# Antibody mutations against a Rieske domain protein

The target is a Rieske 2Fe-2S domain-containing protein from a Gammaproteobacteria bacterium.

Target sequence: MPEIRVSQLLKEGESIALKEDDQHILLCRIGGKYHAVSNICSHARVLLSKGRLRGTTITCPLHGARFDVTSGKCLGGPAFQDIASYSVSNEDNEIIIATDG

Starting Fv, with heavy (HC) and light (LC) chains each numbered sequentially: VH: QVQLVQSGAEVKETGESLNISCKVSGNSSTNFYISWVRQMPGNGLEWMGRIYYFELNTNYRPSFQGHVTISADKSTSTAYLQWRSLKASDTAMYYCARQPALIRRKRKKPRLTVIWGQGTMVTVSS VL: EIVMTQSPLTLPVTPGAPASISCRSSQSLEISEGLTALDWYLQKPGQSPQLLIYLVSNRASGVPDRFSGSGSGTDFTLKISRVEAEDVGVYYCMQRGDLYDFGQGTRLEIK

The two are predicted to dock like this:
């Protein structure tokens, strides 16, 4: 159903903030693989891309909530809810993010 | 339709500052990069750096880091390439290019489109 | 930086004949499983560059199917099945997996 095709390539450890319609997505490259999660912190409703990505952990810039970008799992801080995680695949040498349909 | 229109040709002297522009028209999306590419007379293409329009973060080829500044102004939909102090070796054609970070969200398979500006010739005499 | 080496640097071609341009990178351009960061551009005389092929083998919008790309790892090829007069210009390969690097260019000429 809905798919986002990404033409930008990332260095290892980089992330990019994407906004499509009302969806904010954080796309990351870690261990040579791409991962996509909601770019909205579940605690403070701010963009996670403004924070610091270290290893697989993104730290929200406002109050320090932490999330695993490979899964969307909340790791601590004032947040207690996971963020959405999206499937990422390679088809025809392109990166495809499957959003919820 | 998307167009990139660059500022006009410049004739400058060594040590002068310069700001050339690249106006993006016909597009409301923010998920794109603007790259700057240099082509010295009789030579090939050389990527200089880029700015991500959505978050305004930049990346530079190391050899250009500190020599040029790339920026953008969202209110005018314009990207800039700036020199604080030009060198004679800055004589070249400068292109801006727009590459979307997203191709599309819907099911149809559009192909990637990279739009280029017309170029800005910069001549720096000593 | 990744050194991108093209051959030949000048390619004279009889109209209607096939052409082949080689590009070799100093390191693998495979950035993730199934994803290889190699594009091809054409700069026609007096014009801005235009994208021809992205990610090894995908034709950009409006590019005729006589253009095709192939390769993997460090070795890549652009092929034109039947060269036409409008194909004259300089062809560049470019890697975009970590920053961008262009090859030195291949000037295609009609002889």
């Amino acid at each position: 159903m809905p798919e986002i095709r990404v033409s930008q390539l990332l260095k290892e450890g980089e992330s990019i903030a994407l906004k499509e319609d009302d969806q904010h997505i954080l796309l990351c490259r870690i261990g040579g693989k791409y991962h996509a999660v909601s770019n909205i912190c579940s605690h403070a409703r701010v963009l996670l891309s403004k924070g610091r990505l270290r290893g697989t952990t993104i730290t929200c810039p406002l109050h320090g909530a932490r999330f695993d970008v490979t899964s969307g799992k909340c790791l601590g801080g004032p947040a207690f809810q996971d963020i959405a995680s999206y499937s990422v695949s390679n088809e025809d040498n392109e990166i495809i993010i499957a959003t919820d349909g | 339709q998307v167009q990139l229109v660059q500022s006009g040709a410049e004739v400058k002297e060594t040590g002068e500052s310069l700001n050339i522009s690249c106006k993006v028209s016909g597009n409301s999306s923010t998920n794109f990069y603007i790259s700057w590419v240099r082509q010295m007379p009789g030579n090939g293409l050389e990527w200089m750096g880029r700015i991500y329009y959505f978050e305004l973060n930049t990346n530079y080829r190391p050899s250009f880091q500190g020599h040029v500044t790339i920026s953008a102004d969202k209110s005018t939909s314009t990207a800039y390439l700036q020199w604080r102090s030009l060198k004679a070796s800055d004589t070249a054609m400068y292109y801006c290019a727009r590459q979307p970070a997203l191709i599309r969200r819907k099911r149809k398979k559009p192909r990637l489109t990279v739009i280029w500006g017309q170029g800005t010739m910069v001549t720096v005499s000593s | 930086e990744i050194v991108m080496t093209q051959s030949p640097l000048t390619l004279p071609v009889t109209p209607g004949a096939p052409a082949s341009i080689s590009c070799r990178s100093s390191q693998s351009l495979e950035i993730s499983e199934g994803l290889t960061a190699l594009d091809w551009y054409l700069q026609k005389p007096g014009q801005s560059p235009q994208l021809l092929i992205y990610l090894v083998s995908n034709r950009a919008s409006g590019v005729p199917d006589r253009f095709s790309g192939s390769g993997s790892g460090t070795d890549f090829t652009l092929k034109i099945s039947r060269v036409e007069a409008e194909d004259v210009g300089v062809y560049y390969c470019m890697q975009r997996g970590d920053l961008y690097d262009f090859g030195q260019g291949t000037r295609l000429e009609i002889k």

All complexes here are computer models, and the binding outcomes drawn from them are predictions, not measurements.

## HC Y52F and HC R104V

What happens when CDR-H2 loses a hydroxyl and CDR-H3 an arginine? The variant ranks far worse, with no reliable modeled complex. HC Y52 originally touches target I16 and hydrogen-bonds to the target A17 backbone, a bond phenylalanine's side chain cannot make. HC R104 has no steady contact, but either mutation could be responsible.

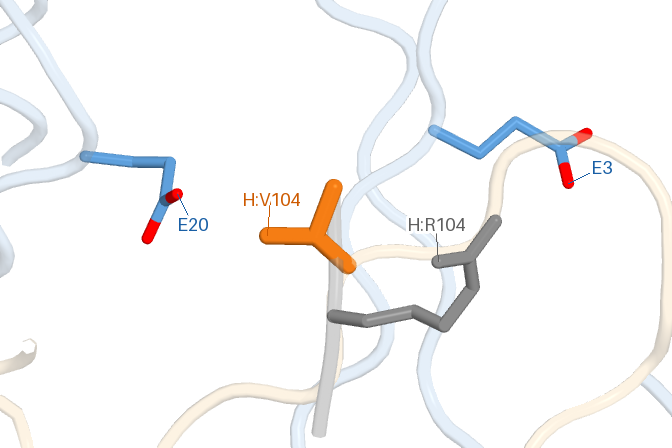
HC R104V near target E3 and E20, with the old side chain gray, the new one orange and target residues blue. Only one of the repeated predictions is pictured each time, with dashes for its possible hydrogen bonds; only those that persist from model to model count as bonds in the text.

## HC R107Y

Does tyrosine change anything at this CDR-H3 position? The mutation is predicted to be neutral and is not kept. Neither side chain steadily contacts the target, which probably explains the indifference.

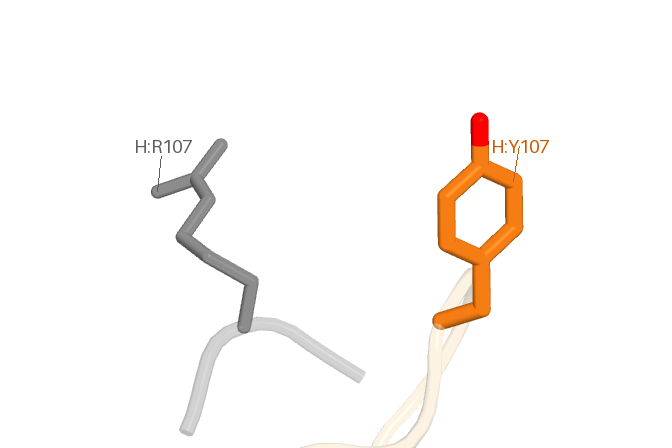
HC R107Y, with the old binder overlaid on the new pose and no target residue close enough to draw.

## HC E55N and LC D98E

How does removing one acid and lengthening another play out? The pair comes out far behind in the prediction, and its placement is uncertain. In the parent sequence, HC E55 touches target A17 and hydrogen-bonds to target S49, while LC D98 in CDR-L3 meets target K11. Altered charge or reach might disturb either site.

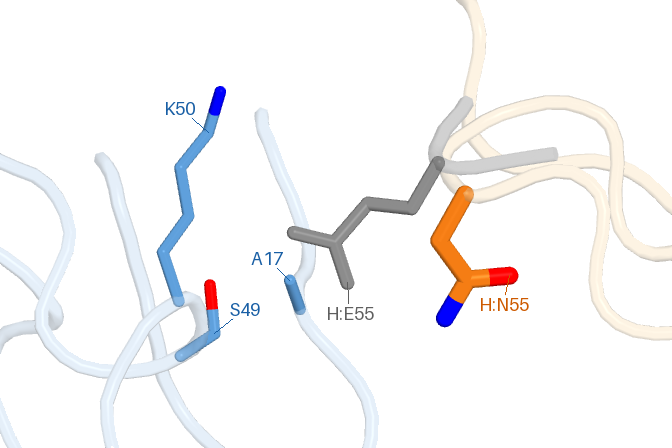
HC E55N near target A17, S49 and K50.

## HC L102A and HC R105Y

What do alanine and tyrosine bring to CDR-H3? This variant ranks far better and becomes the parent sequence. HC L102 lay against target I4, L18 and E20; alanine meets target V6 and L18. HC R105 only grazed target E3, whereas tyrosine lies along target E3 and R5 and hydrogen-bonds to E3, including backbone to backbone.

HC R104 also gains contact with target P2 and I4. Less bulk at HC 102 and less positive charge near target R5 may let the loop settle against this strand, though neither mutation is tested alone.

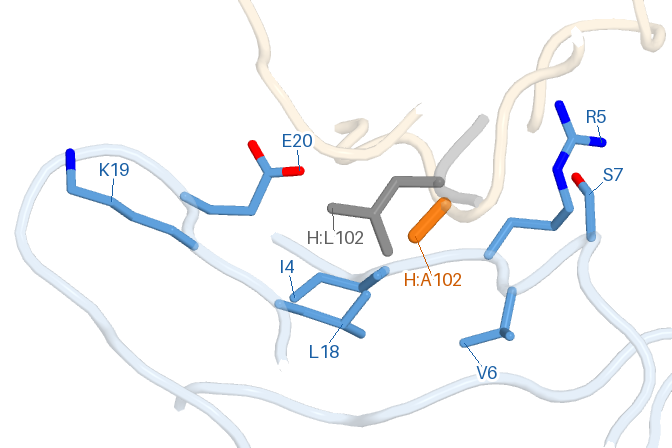
HC L102A among target I4, V6, L18 and E20.

## LC I31D and LC Y54I

How does an acid in CDR-L1 fare alongside a framework isoleucine? The pair is predicted to be beneficial, and both mutations join the parent sequence. LC I31 reached target R29 through a backbone hydrogen bond; aspartate adds charge complementarity, forming a salt bridge with R29 and a hydrogen bond to target Y34. LC 54 makes only glancing contact before and after, so the aspartate seems the likelier contributor.

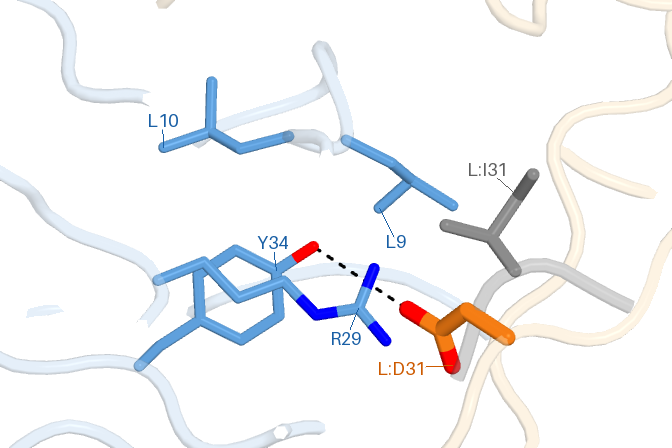
LC I31D near target L9, R29 and Y34.

## LC L35M

Does methionine differ from leucine in this part of CDR-L1? The prediction is essentially unchanged, so leucine stays. Both rest against target L9, N90 and N93, and methionine's added contact with target E94 brings no evident gain.

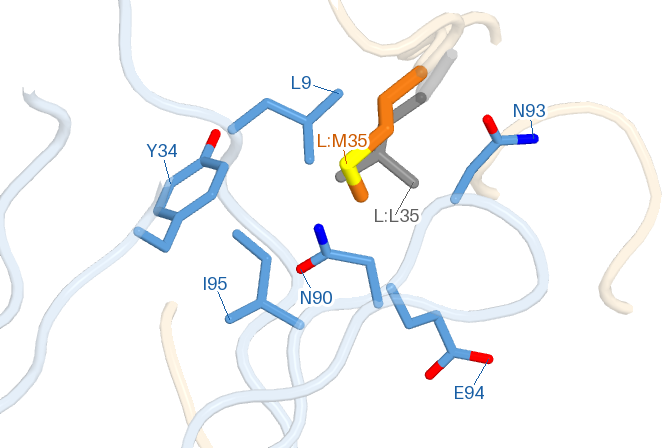
LC L35M near target L9, N90, N93 and E94.

## HC N31R and LC Y100R

Can CDR-H1 and CDR-L3 each take an arginine? The variant is predicted to be strongly deleterious, and no dependable pose emerges. In the parent sequence, HC N31 touches target L18 and hydrogen-bonds to target E20 and the K19 backbone, while LC Y100 hydrogen-bonds to target Q8. Long, charged side chains may fit poorly at one or both sites.

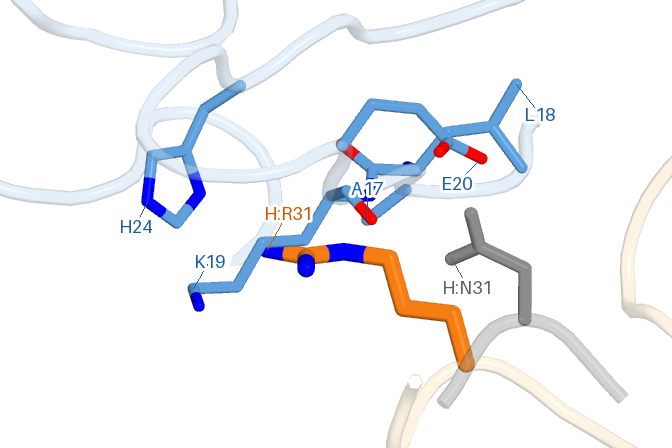
HC N31R near target L18, K19 and E20, with the variant overlaid on the earlier design's pose.

## HC Y105W and LC L55E

What follows from a larger ring in CDR-H3 and an acid in CDR-L2? The variant is predicted to bind much more weakly. Tryptophan keeps the backbone pairing with target E3 and the contact with target R5, but loses tyrosine's other E3 contacts. LC L55 touched target S7, N93 and E94; glutamate retains only N93. Repulsion from target E94 is plausible, as is a poor fit of the larger ring.

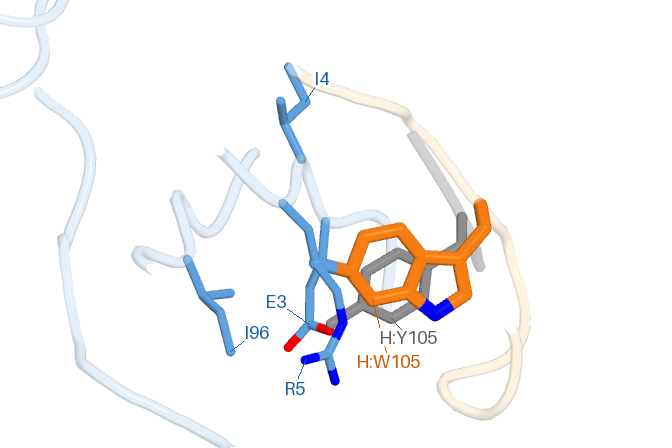
HC Y105W beside target E3, I4 and R5.

## HC I103R and LC L35P

How are arginine in CDR-H3 and proline in CDR-L1 received? Together they are predicted to be neutral and are not kept. Arginine preserves HC I103's backbone bond with target R5 and gains a salt bridge to target E94, but brings its charge close to R5, perhaps canceling the benefit. Proline still meets target L9 and N93, exchanging N90 for I95.

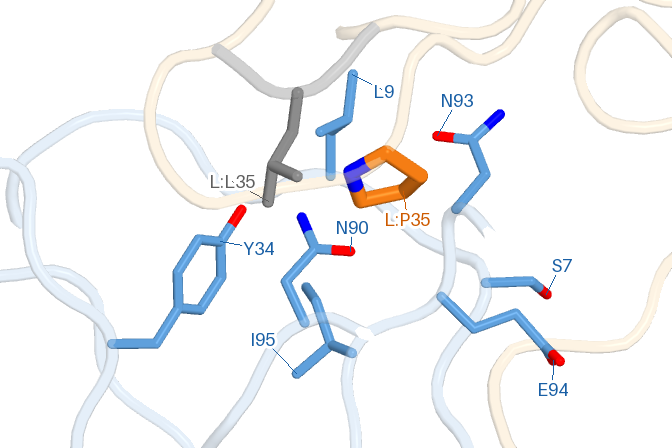
LC L35P near target L9, N90, N93 and I95.

## HC P110Q and LC D31L

What if a CDR-H3 proline becomes glutamine and the CDR-L1 acid becomes leucine? The pair ranks far worse. The backbone bond from HC 110 to target R5 disappears, and neighboring loop contacts go too, possibly because proline braced the loop. Leucine touches target L9 but gives up aspartate's bonds to target R29 and Y34. Either loss could matter.

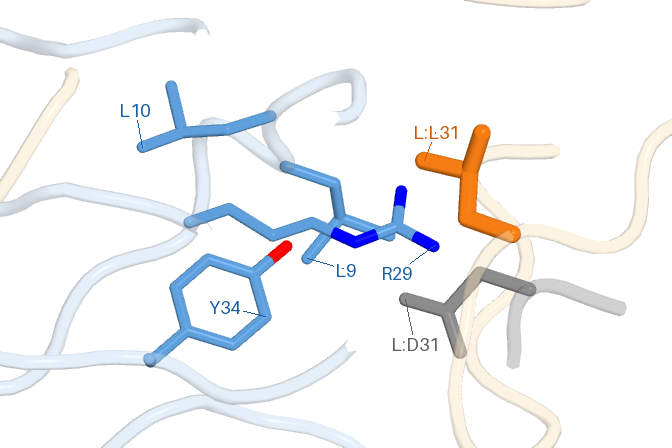
LC D31L near target L9, R29 and Y34.

## HC R111P and LC D31N

What about a new CDR-H3 proline with an amide at LC 31? The variant comes out about level in the prediction, leaving the parent sequence unchanged. HC 111 only brushes target R5 with either residue. Asparagine stays against target R29 without the salt bridge or the bond to target Y34, suggesting that a small polar residue may suffice, unless the proline compensates.

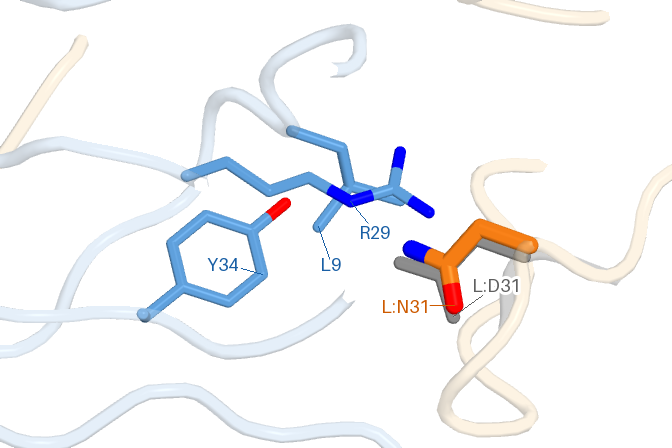
LC D31N near target L9, R29 and Y34.

## LC I54Y

What does restoring the framework tyrosine do? It comes out ahead in the prediction and enters the parent sequence. Isoleucine skimmed target S7 and tyrosine skims target R5 and E94, so direct contacts hardly explain the gain. The reversal does indicate that LC I31D carried the earlier paired improvement.

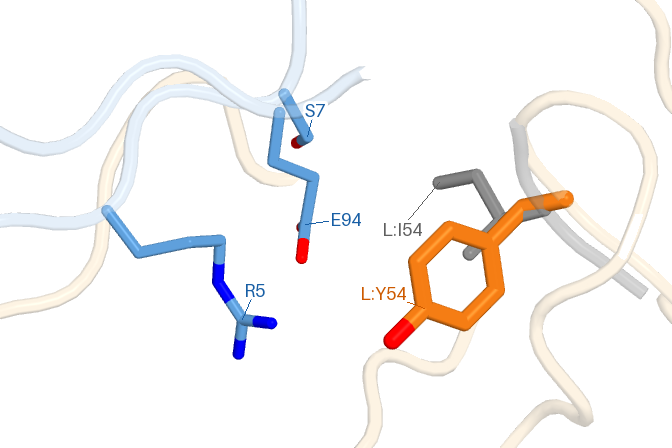
LC I54Y near target R5, S7 and E94.

## HC Y52F and LC T36N

How does phenylalanine in CDR-H2 fare with asparagine in CDR-L1? This pair is predicted to bind more weakly. HC F52 still touches target I16 but loses the hydrogen bond to the target A17 backbone. LC 36 keeps its backbone bond to target N93. Both variants containing HC Y52F fall behind, which suggests, without isolating it, that the hydroxyl matters.

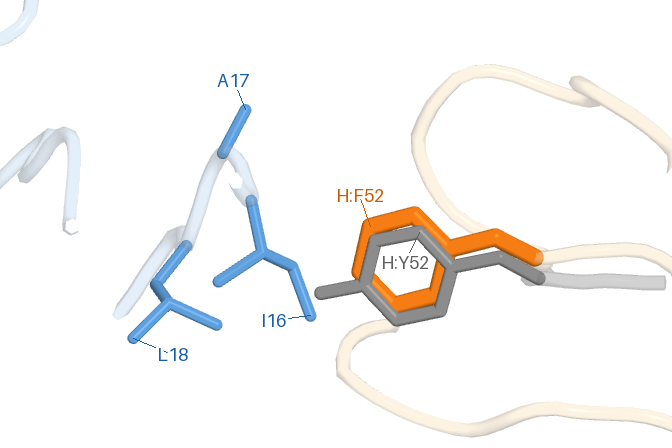
HC Y52F beside target I16, A17 and L18.

## HC Y105D and HC K106N

Does shifting CDR-H3 toward negative charge matter? The variant ranks about the same and is not adopted. Like tyrosine, aspartate pairs its backbone with target E3. It gains a salt bridge to target R5 but sits near E3's negative charge, so the effects may offset. HC 106 remains marginal, brushing target P2 with either side chain.

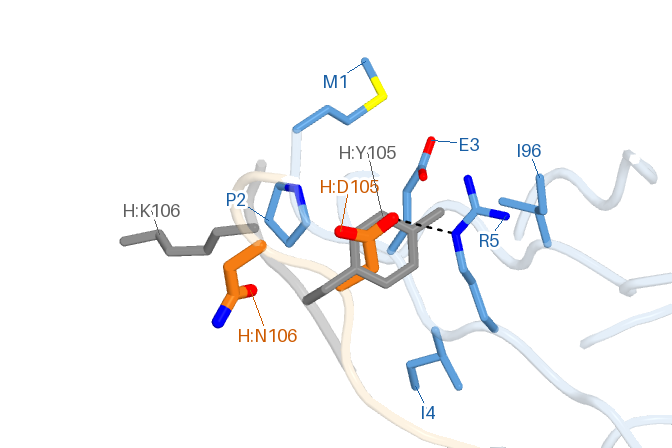
HC Y105D and HC K106N near target P2, E3 and R5.

## HC Y105V

Can a small branched side chain stand in for the ring? Valine is predicted to be neutral, and tyrosine stays. Valine keeps the backbone pairing with target E3 and contact with target E3 and R5, so tyrosine's ring and extra hydrogen bond appear dispensable.

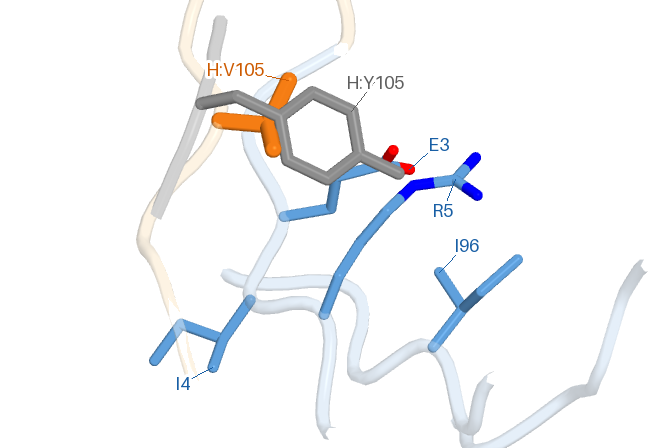
HC Y105V beside target E3, I4 and R5.

## What the predictions favor

The best design carries HC L102A, HC R105Y and LC I31D. It ranks far better than the start, and its interface is modeled with confidence.

Final sequence: VH: QVQLVQSGAEVKETGESLNISCKVSGNSSTNFYISWVRQMPGNGLEWMGRIYYFELNTNYRPSFQGHVTISADKSTSTAYLQWRSLKASDTAMYYCARQPAAIRYKRKKPRLTVIWGQGTMVTVSS VL: EIVMTQSPLTLPVTPGAPASISCRSSQSLEDSEGLTALDWYLQKPGQSPQLLIYLVSNRASGVPDRFSGSGSGTDFTLKISRVEAEDVGVYYCMQRGDLYDFGQGTRLEIK

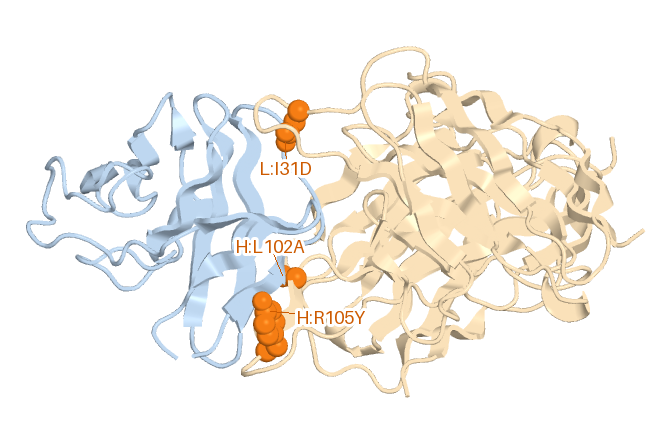
The whole final complex, with the target pale blue, the binder pale orange and side chains that differ from the start as orange spheres.

The predictions favor a CDR-H3 that pairs its backbone with target E3, R5 and S7 through HC 105, 103 and 101. Small alanine at HC 102 succeeds together with tyrosine at HC 105, where valine serves equally, as does aspartate alongside HC K106N. Near target R29 they favor aspartate at LC 31, with asparagine a possible substitute. LC 35 accepts several nonpolar residues against target L9, and LC 54 prefers tyrosine to isoleucine.

They also favor retaining the hydrogen-bonding HC N31, Y52 and E55 along target A17 to E20, the rigid HC P110, the nonpolar LC L55 beside target E94, and LC D98 and Y100 facing target K11 and Q8. Replacing these, or placing tryptophan at HC 105 or leucine at LC 31, is best avoided, though that evidence comes entirely from paired mutations. New salt bridges that also bring like charges together show no predicted gain.